User: The target is a bacterial toxin of the HicA family, from a type II toxin-antitoxin system, and the binder is a nanobody.

Target sequence: MGDEYLLARMMRSKAGWGQADLERLYLSFGFDKREGGKHSVYVHPADPRQLRATVARHTSLPTGYVQTAIRLIRLLKEIQSESDP

Starting nanobody: EVQLVESGGGLVKPGGSLRLSCAASGFRKRPLAMAWFRQAPGKEREFVSAIWWNGNTNYADSVKGRFTISRDNAKNSLYLQMNSLRAEDTAVYYCAAATNIYYASLRPEGFPYWGQGTLVTVSS

The two are predicted to dock like this:
Amino acid sequence: MGDEYLLARMMRSKAGWGQADLERLYLSFGFDKREGGKHSVYVHPADPRQLRATVARHTSLPTGYVQTAIRLIRLLKEIQSESDP
Amino acid sequence: EVQLVESGGGLVKPGGSLRLSCAASGFRKRPLAMAWFRQAPGKEREFVSAIWWNGNTNYADSVKGRFTISRDNAKNSLYLQMNSLRAEDTAVYYCAAATNIYYASLRPEGFPYWGQGTLVTVSS
Repeated sequence: MGDEYLLARMMRSKAGWGQADLERLYLSFGFDKREGGKHSVYVHPADPRQLRATVARHTSLPTGYVQTAIRLIRLLKEIQSESDP
Repeated sequence: EVQLVESGGGLVKPGGSLRLSCAASGFRKRPLAMAWFRQAPGKEREFVSAIWWNGNTNYADSVKGRFTISRDNAKNSLYLQMNSLRAEDTAVYYCAAATNIYYASLRPEGFPYWGQGTLVTVSS
């Protein structure tokens, strides 16, 4: 089940989050983690090409990483909503 | 009540083929993902293949090129065409489904709905 509380906190303030926070968020929304060199890769199996993100292994990340996570999760929510009859 | 019912299992020689079927019923909403898993004696249940609402598919490395997953949305049925079967493919094969994309990882925990399984035995 997705971590809606964590998502809402990140939407309110995009600064101060690290790789571990984004990992918790991505895994809660069905993404799988893959390791890749200096970064972690999060991929949703339904669409590995479009539902993927690379996150640097830092305890404090530029806000663009949080913005990407919010965008990808909004896409998931649209898919879920459109698939409901 | 949601039901998934597998069929098509049996005994086959190495190099042979089988086609598994899974009939789905009782879903209020069409599943966003359906999958095949298998469990050999004394082993954990392992991922075989999945198919998503958009038609995308995933395969375990051990079955790529030999197995083909497909879905008939009109009949609410899932299929697994298994070719070039090997002894290591011997297992109970399970049909699984998910209606929520947030569950739907390629692990058993990502699928809340399961069938009873159908036995496939590949023996020389």

Where does the nanobody sit?

Advisor: It covers the target's His44-Pro45-Ala46 loop, the helix face from Leu76 to Ser83, and a patch around Phe29. Numbering runs sequentially along each chain, with no antibody scheme. All structures and binding outcomes here are computed predictions, not laboratory measurements.

User: What happens with the nanobody's Tyr102 to Gly?

Advisor: Tyr102, in CDR3, rests against the target's Phe29, Leu76 and Lys77. The mutant ranks about level with the starting design, which remains the parent, the design that mutations are made on. Gly102 forms a backbone hydrogen bond with the target's Gly30, perhaps offsetting the lost ring, and the binder's Asn100 replaces Thr99 in bonding to the target's Gln80.

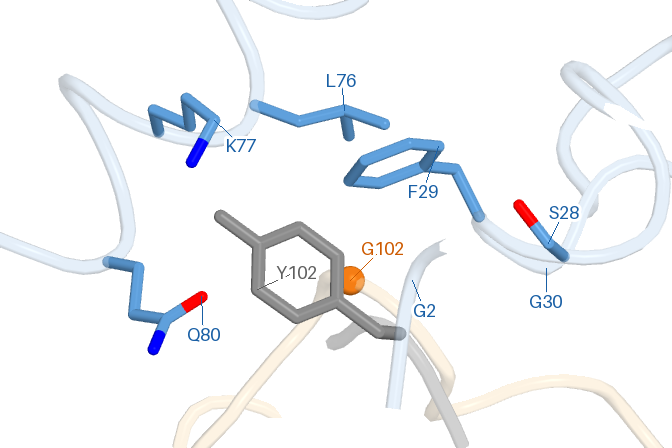
Tyr102 to Gly near the target's Phe29, Gly30 and Lys77, with the old side chain gray, the new residue orange and target residues blue. The close-ups each come from a single predicted structure, whose polar contacts are dashed; the text follows the consensus of the predictions, so the two can differ.

User: And Tyr102 to Arg?

Advisor: This removes the same ring from the same patch, and it ranks far worse. No reliable binding position emerges. Since the ring is dispensable, the likely trouble is a positive charge on a greasy surface beside the target's Lys77.

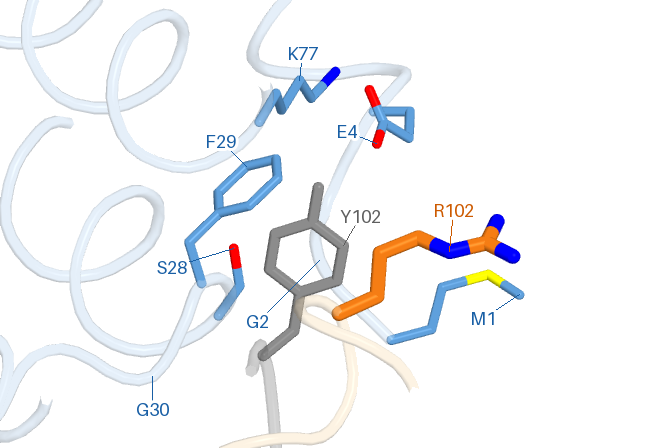
Tyr102 to Arg, with the target's Glu4, Phe29 and Lys77.

User: What about Asn54 to Asp with Thr99 to Val?

Advisor: Asn54, in CDR2, hydrogen bonds to the backbone of the target's Ala46, while the backbone of Thr99, in CDR3, bonds to the target's Gln80. The pair is predicted to be very harmful, leaving the nanobody's placement uncertain. Aspartate cannot donate a hydrogen bond as asparagine does, but either mutation could be responsible.

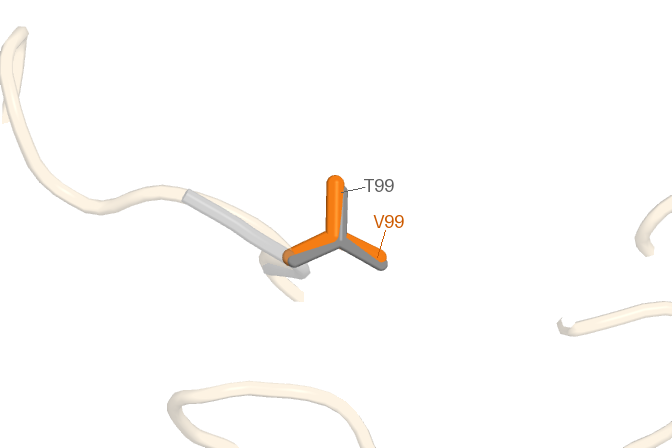
Thr99 to Val, with the mutant laid onto the parent's pose and no target residue near enough to draw.

User: How does Trp52 to Val fare?

Advisor: Trp52, in CDR2, lies across the target's His44, Pro45 and Ala46. With valine the design ranks far worse and has no convincing docked arrangement. A small branched side chain probably cannot cover this loop as the broad indole does.

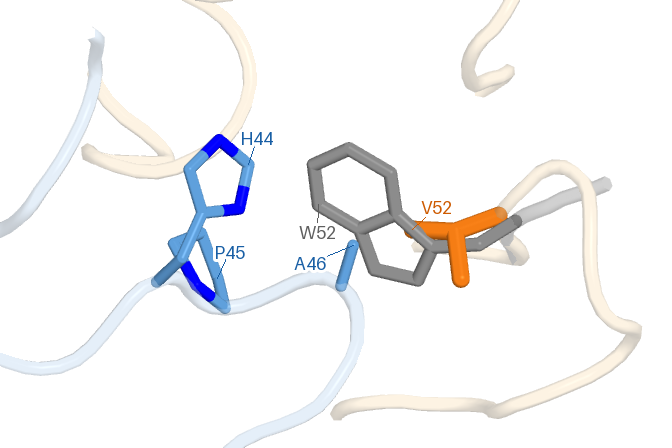
Trp52 to Val, overlaid on the parent's pose by the target's His44, Pro45 and Ala46.

User: And Ser105 to Gly?

Advisor: Ser105, in CDR3, only grazes the target's Gly30, Asp32 and Pro45. This mutant ranks better and becomes the parent. Gly105 still brushes the target's Gly30 and Asp32, so the contacts do not explain the gain. Glycine may let the loop settle more comfortably.

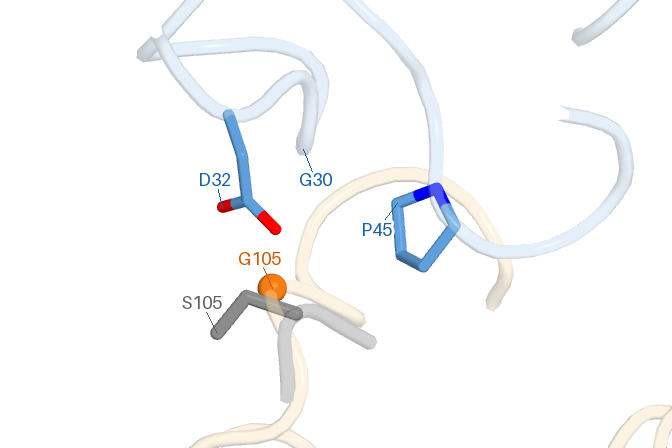
Ser105 to Gly beside the target's Gly30, Asp32 and Pro45.

User: What of Asn54 to His with Tyr103 to Leu?

Advisor: Asn54 bonds to the target's Ala46 backbone, and Tyr103, in CDR3, now just skims the target's Met1. Together the mutations are predicted to be harmless but bring no gain, so the parent stays. His54 keeps the hydrogen bond, and Leu103 lightly meets the target's Met1 and Gly30. Histidine can apparently stand in as a donor.

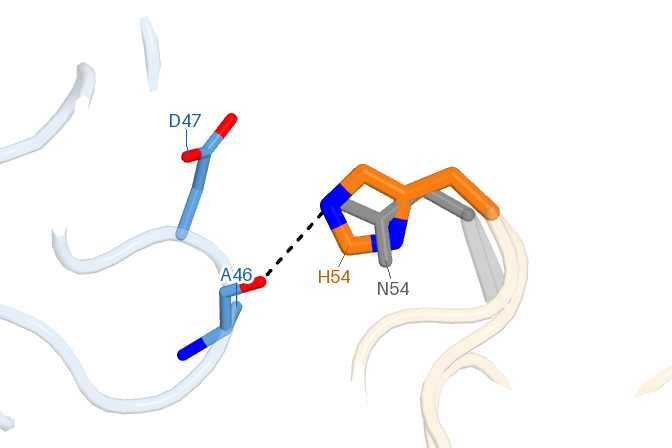
Asn54 to His next to the target's Ala46 and Asp47.

User: Suppose Asn56 to Ile comes with Gly105 to Glu?

Advisor: Asn56, in CDR2, also bonds to the target's Ala46 backbone, and Gly105 sits by the target's Gly30 and Asp32. The result ranks far worse, with no dependable pose. Isoleucine's side chain cannot hydrogen bond, and glutamate may repel that aspartate, but the effects cannot be separated.

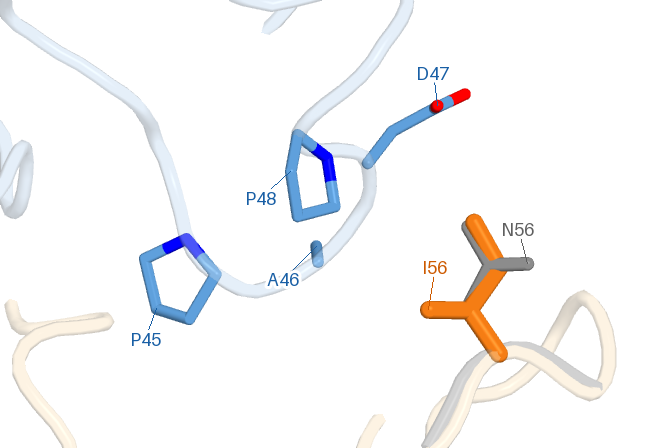
Asn56 to Ile, placed on the parent's pose near the target's Pro45, Ala46 and Asp47.

User: What does Trp52 to Phe do?

Advisor: It replaces the indole spanning the target's His44, Pro45 and Ala46, and is predicted to be very harmful. Phe52 retains the proline and alanine but loses the histidine, suggesting that a single ring is too small. Elsewhere, the binder's Tyr103 settles on the target's Met1, while its Lys29 loses contacts with the target's Ser83 and Asp84.

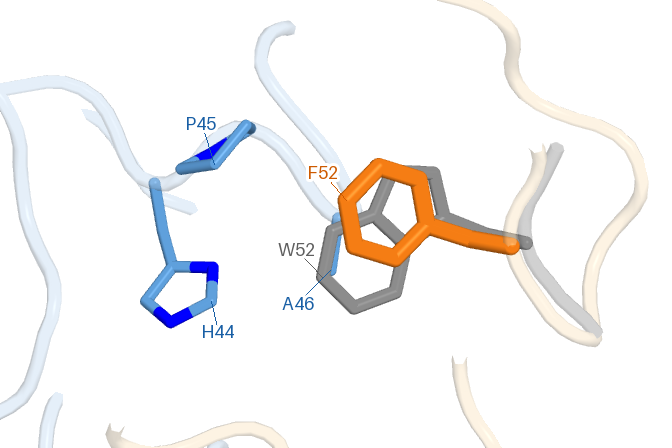
Trp52 to Phe against the target's His44, Pro45 and Ala46.

User: And Asn54 to Phe plus Asn58 to Asp?

Advisor: These CDR2 asparagines bond to the target's backbone, Asn54 at Ala46 and Asn58 at Pro45, which it also leans on. The mutant ranks far worse and cannot be placed with confidence. Neither new side chain can donate a hydrogen bond, a plausible cause, though each one's share is unknown.

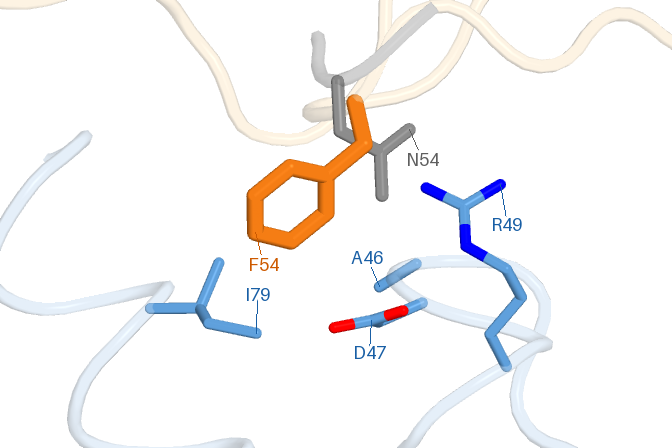
Asn54 to Phe among the target's Ala46, Asp47, Arg49 and Ile79.

User: How about Ile101 to Tyr?

Advisor: Ile101, in CDR3, nestles against the target's His44, Leu76 and Ile79, and its backbone bonds to the target's His44 and Gln80. Tyrosine here ranks far worse. It touches the same packing partners plus the target's Ala46, but the backbone bonds disappear. The bulky ring probably pushes the main chain out of register.

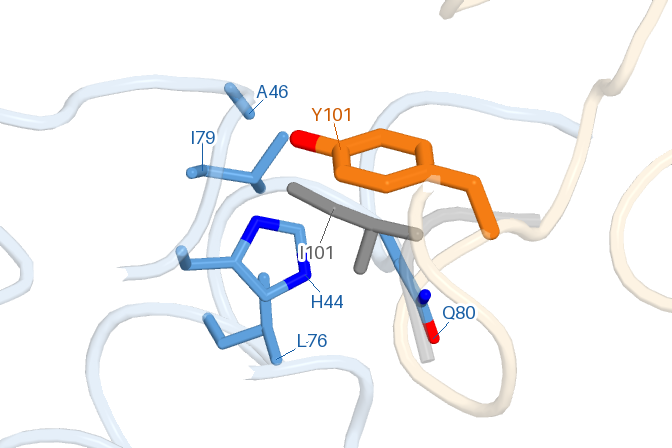
Ile101 to Tyr amid the target's His44, Ala46, Leu76, Ile79 and Gln80.

User: What about Trp52 to Met with Gly105 to Asn?

Advisor: Trp52 covers the target's His44 to Ala46 loop, and Gly105 borders the target's Gly30 and Asp32. The combination is predicted to be very harmful, and no clear binding mode remains. Losing the indole could be enough, as the valine and phenylalanine mutants suggest, though Asn105 may contribute.

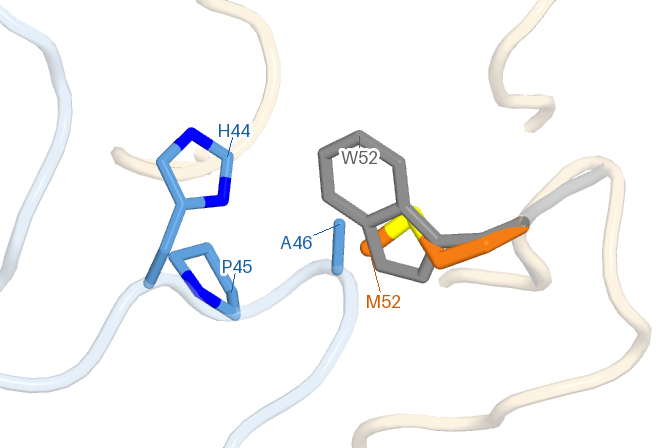
Trp52 to Met, superimposed on the parent's pose at the target's His44, Pro45 and Ala46.

User: And Tyr103 to Arg?

Advisor: Tyr103 has only glancing contact with the target's Met1. The ranking is essentially unchanged, and the parent is kept. Arg103 lies against that methionine, at what seems a tolerant edge of the interface.

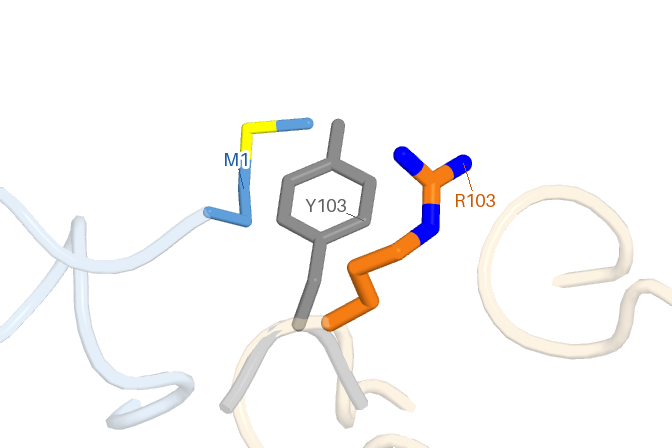
Tyr103 to Arg beside the target's Met1.

User: What comes of Leu106 to Val?

Advisor: Leu106, in CDR3, presses on the target's Pro45. The mutant ranks worse. Val106 touches the target's Pro45 and Asp32, but the binder's Ile101 no longer rests on the target's His44. Branching close to the backbone may shift the loop.

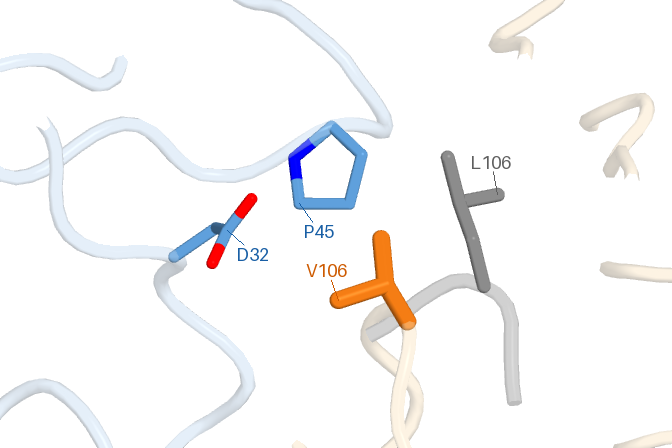
Leu106 to Val by the target's Asp32 and Pro45.

User: And Lys29 to Ser together with Ile101 to Tyr?

Advisor: Lys29, in CDR1, bonds to the backbone of the target's Glu82 and Asp84 and lies along its Ser83 and Asp84. Ile101 meets the target's His44, Leu76, Ile79 and Gln80. This pair ranks far worse, without a trustworthy pose. Tyr101 is already very harmful alone in the predictions, so little can be concluded about Ser29.

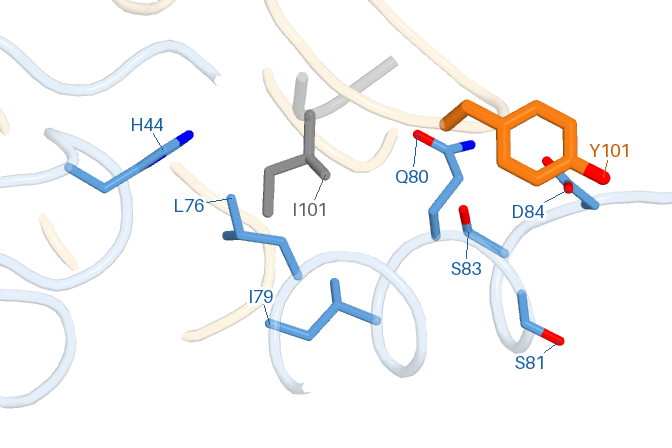
Ile101 to Tyr, laid onto the parent's pose near the target's His44, Leu76, Ile79 and Gln80.

User: How does Tyr102 to Val fare?

Advisor: In this parent, Tyr102 contacts the target's Phe29, Leu76, Lys77 and Gln80, and shares a backbone hydrogen bond with the target's Gly30. Valine is predicted to be helpful, and this mutant becomes the parent. Val102 keeps the target's Phe29, Lys77 and Gln80, and the binder's Asn100 and Ile101 now also close on that glutamine. The binder's Lys29 trades its backbone bonds for a salt bridge with the target's Asp84. A compact hydrophobic group may let CDR3 fit the helix more snugly.

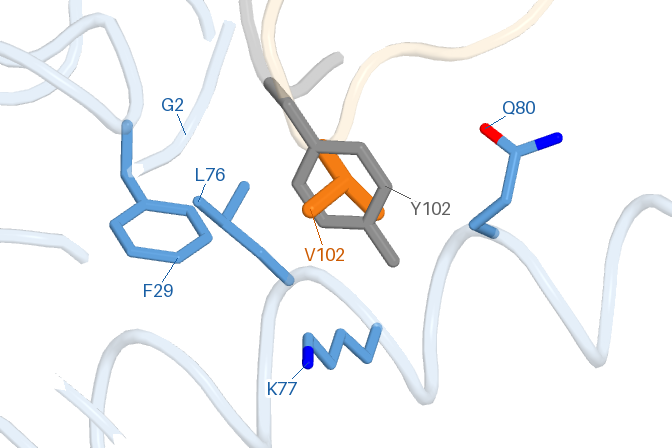
Tyr102 to Val, with the target's Phe29, Leu76, Lys77 and Gln80.

User: What about Ile101 to Leu?

Advisor: Ile101 now sits against the target's Leu76, Ile79 and Gln80, with a backbone bond to that glutamine. Its isomer ranks far worse. Leu101 makes backbone bonds to the target's His44 and Gln80 but packs only against its Ile79. The binder's Val102 and Leu106 also lose the target's Gln80 and Asp32, respectively. Shape seems to matter here as well as hydrophobicity.

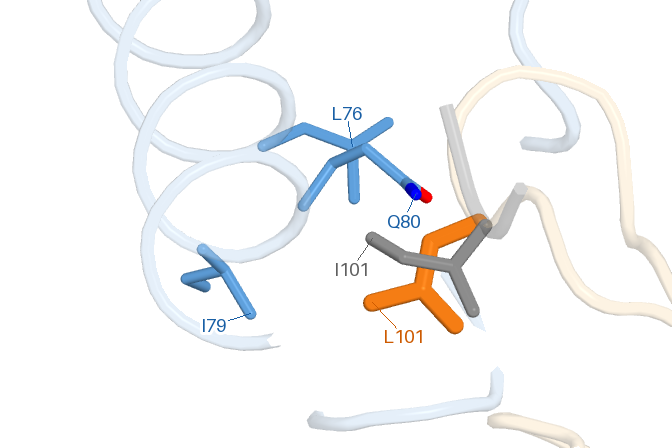
Ile101 to Leu facing the target's Leu76, Ile79 and Gln80.

User: And Ile101 to His with Val102 to Tyr?

Advisor: Between them, Ile101 and Val102 cover the target's Phe29, Leu76, Lys77, Ile79 and Gln80. The change is predicted to be very harmful. In an altered pose, His101 merely brushes the target's Met1, Tyr102 has no consistent partner, and the binder's Lys29 loses its salt bridge. Earlier parents accommodate Tyr102, so a polar histidine at a hydrophobic spot is the likelier cause.

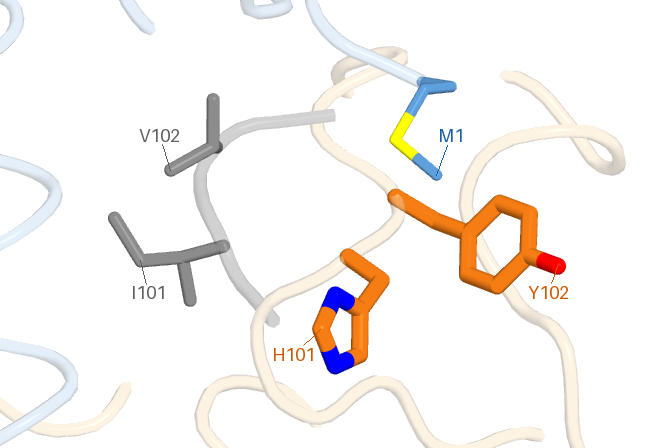
Ile101 to His and Val102 to Tyr near the target's Met1, with the parent laid onto the new pose.

User: What does Trp52 to Tyr do?

Advisor: Trp52 still spans the target's His44, Pro45 and Ala46. The mutant ranks far worse. Like phenylalanine, Tyr52 misses the histidine. Hydrogen bonds from the binder's Asn58 to the target's Pro45 and from its Ala104 to the target's His44 also go, though the binder's Ile101 gains one to that histidine. A hydroxyl apparently cannot replace the second ring.

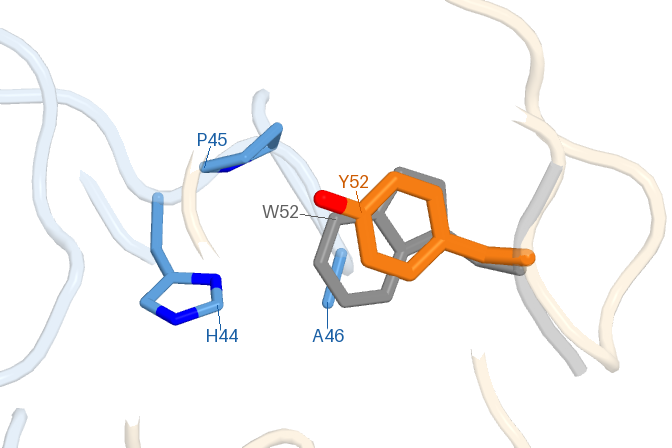
Trp52 to Tyr over the target's His44, Pro45 and Ala46.

User: And Pro31 to Ile with Leu32 to Val?

Advisor: Both are in CDR1, where Pro31 has no lasting target contact and Leu32 rests on the target's Ser83. This mutant ranks better and becomes the parent. Ile31 also lacks a steady partner, and Val32 just reaches the target's Gln80. The binder's Arg30 takes over the contact with the target's Ser83, while the Lys29 salt bridge and the contact of Leu106 with the target's Asp32 are lost. These shifts do not clearly explain the gain, and neither mutation can be credited alone.

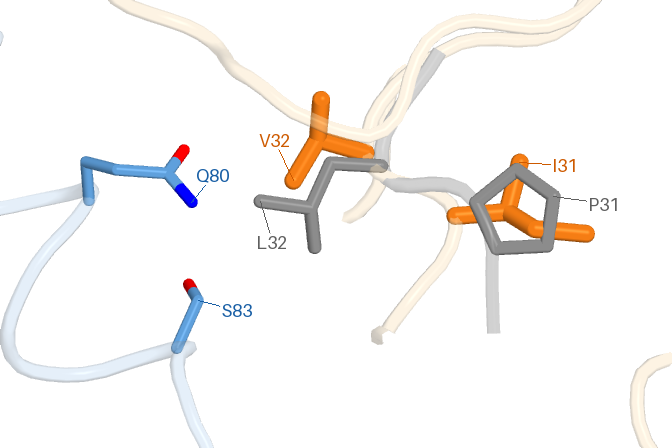
Pro31 to Ile and Leu32 to Val, with the target's Gln80 and Ser83.

User: Which design is best overall?

Advisor: That latest parent, carrying Pro31 to Ile, Leu32 to Val, Tyr102 to Val and Ser105 to Gly. It ranks far better than the start, and its interface is predicted with confidence.

Final nanobody: EVQLVESGGGLVKPGGSLRLSCAASGFRKRIVAMAWFRQAPGKEREFVSAIWWNGNTNYADSVKGRFTISRDNAKNSLYLQMNSLRAEDTAVYYCAAATNIVYAGLRPEGFPYWGQGTLVTVSS

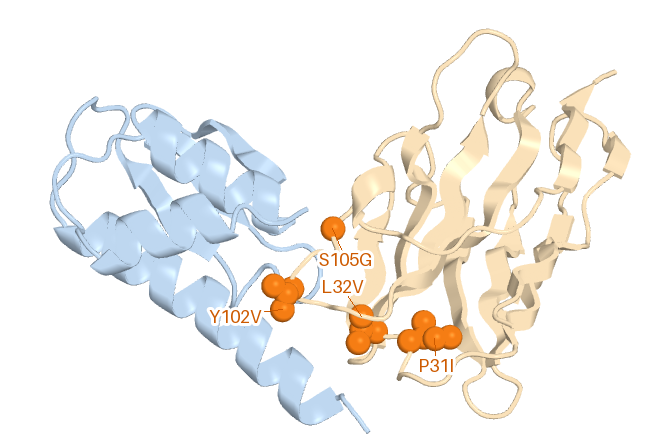
The whole final complex, with the target pale blue, the binder pale orange and the side chains that differ from the start as orange spheres.

User: So what does this target want from a binder?

Advisor: The predictions favor two anchors on the binder: Trp52 across the target's His44 to Ala46 loop, and Ile101 against the target's Leu76, Ile79 and Gln80. Even close substitutes rank far worse at both. The binder's positions 54, 56 and 58 appear to want hydrogen bond donors for that loop's backbone, although this rests on paired mutations.

In CDR3, the predictions prefer a compact hydrophobic valine at 102, glycine at 105 and leucine over valine at 106, while 103 accepts varied side chains. In CDR1, Ile31 and Val32 are favored as a pair. They argue against reshaping either anchor, removing the CDR2 donors, or putting arginine at 102 beside the target's Lys77.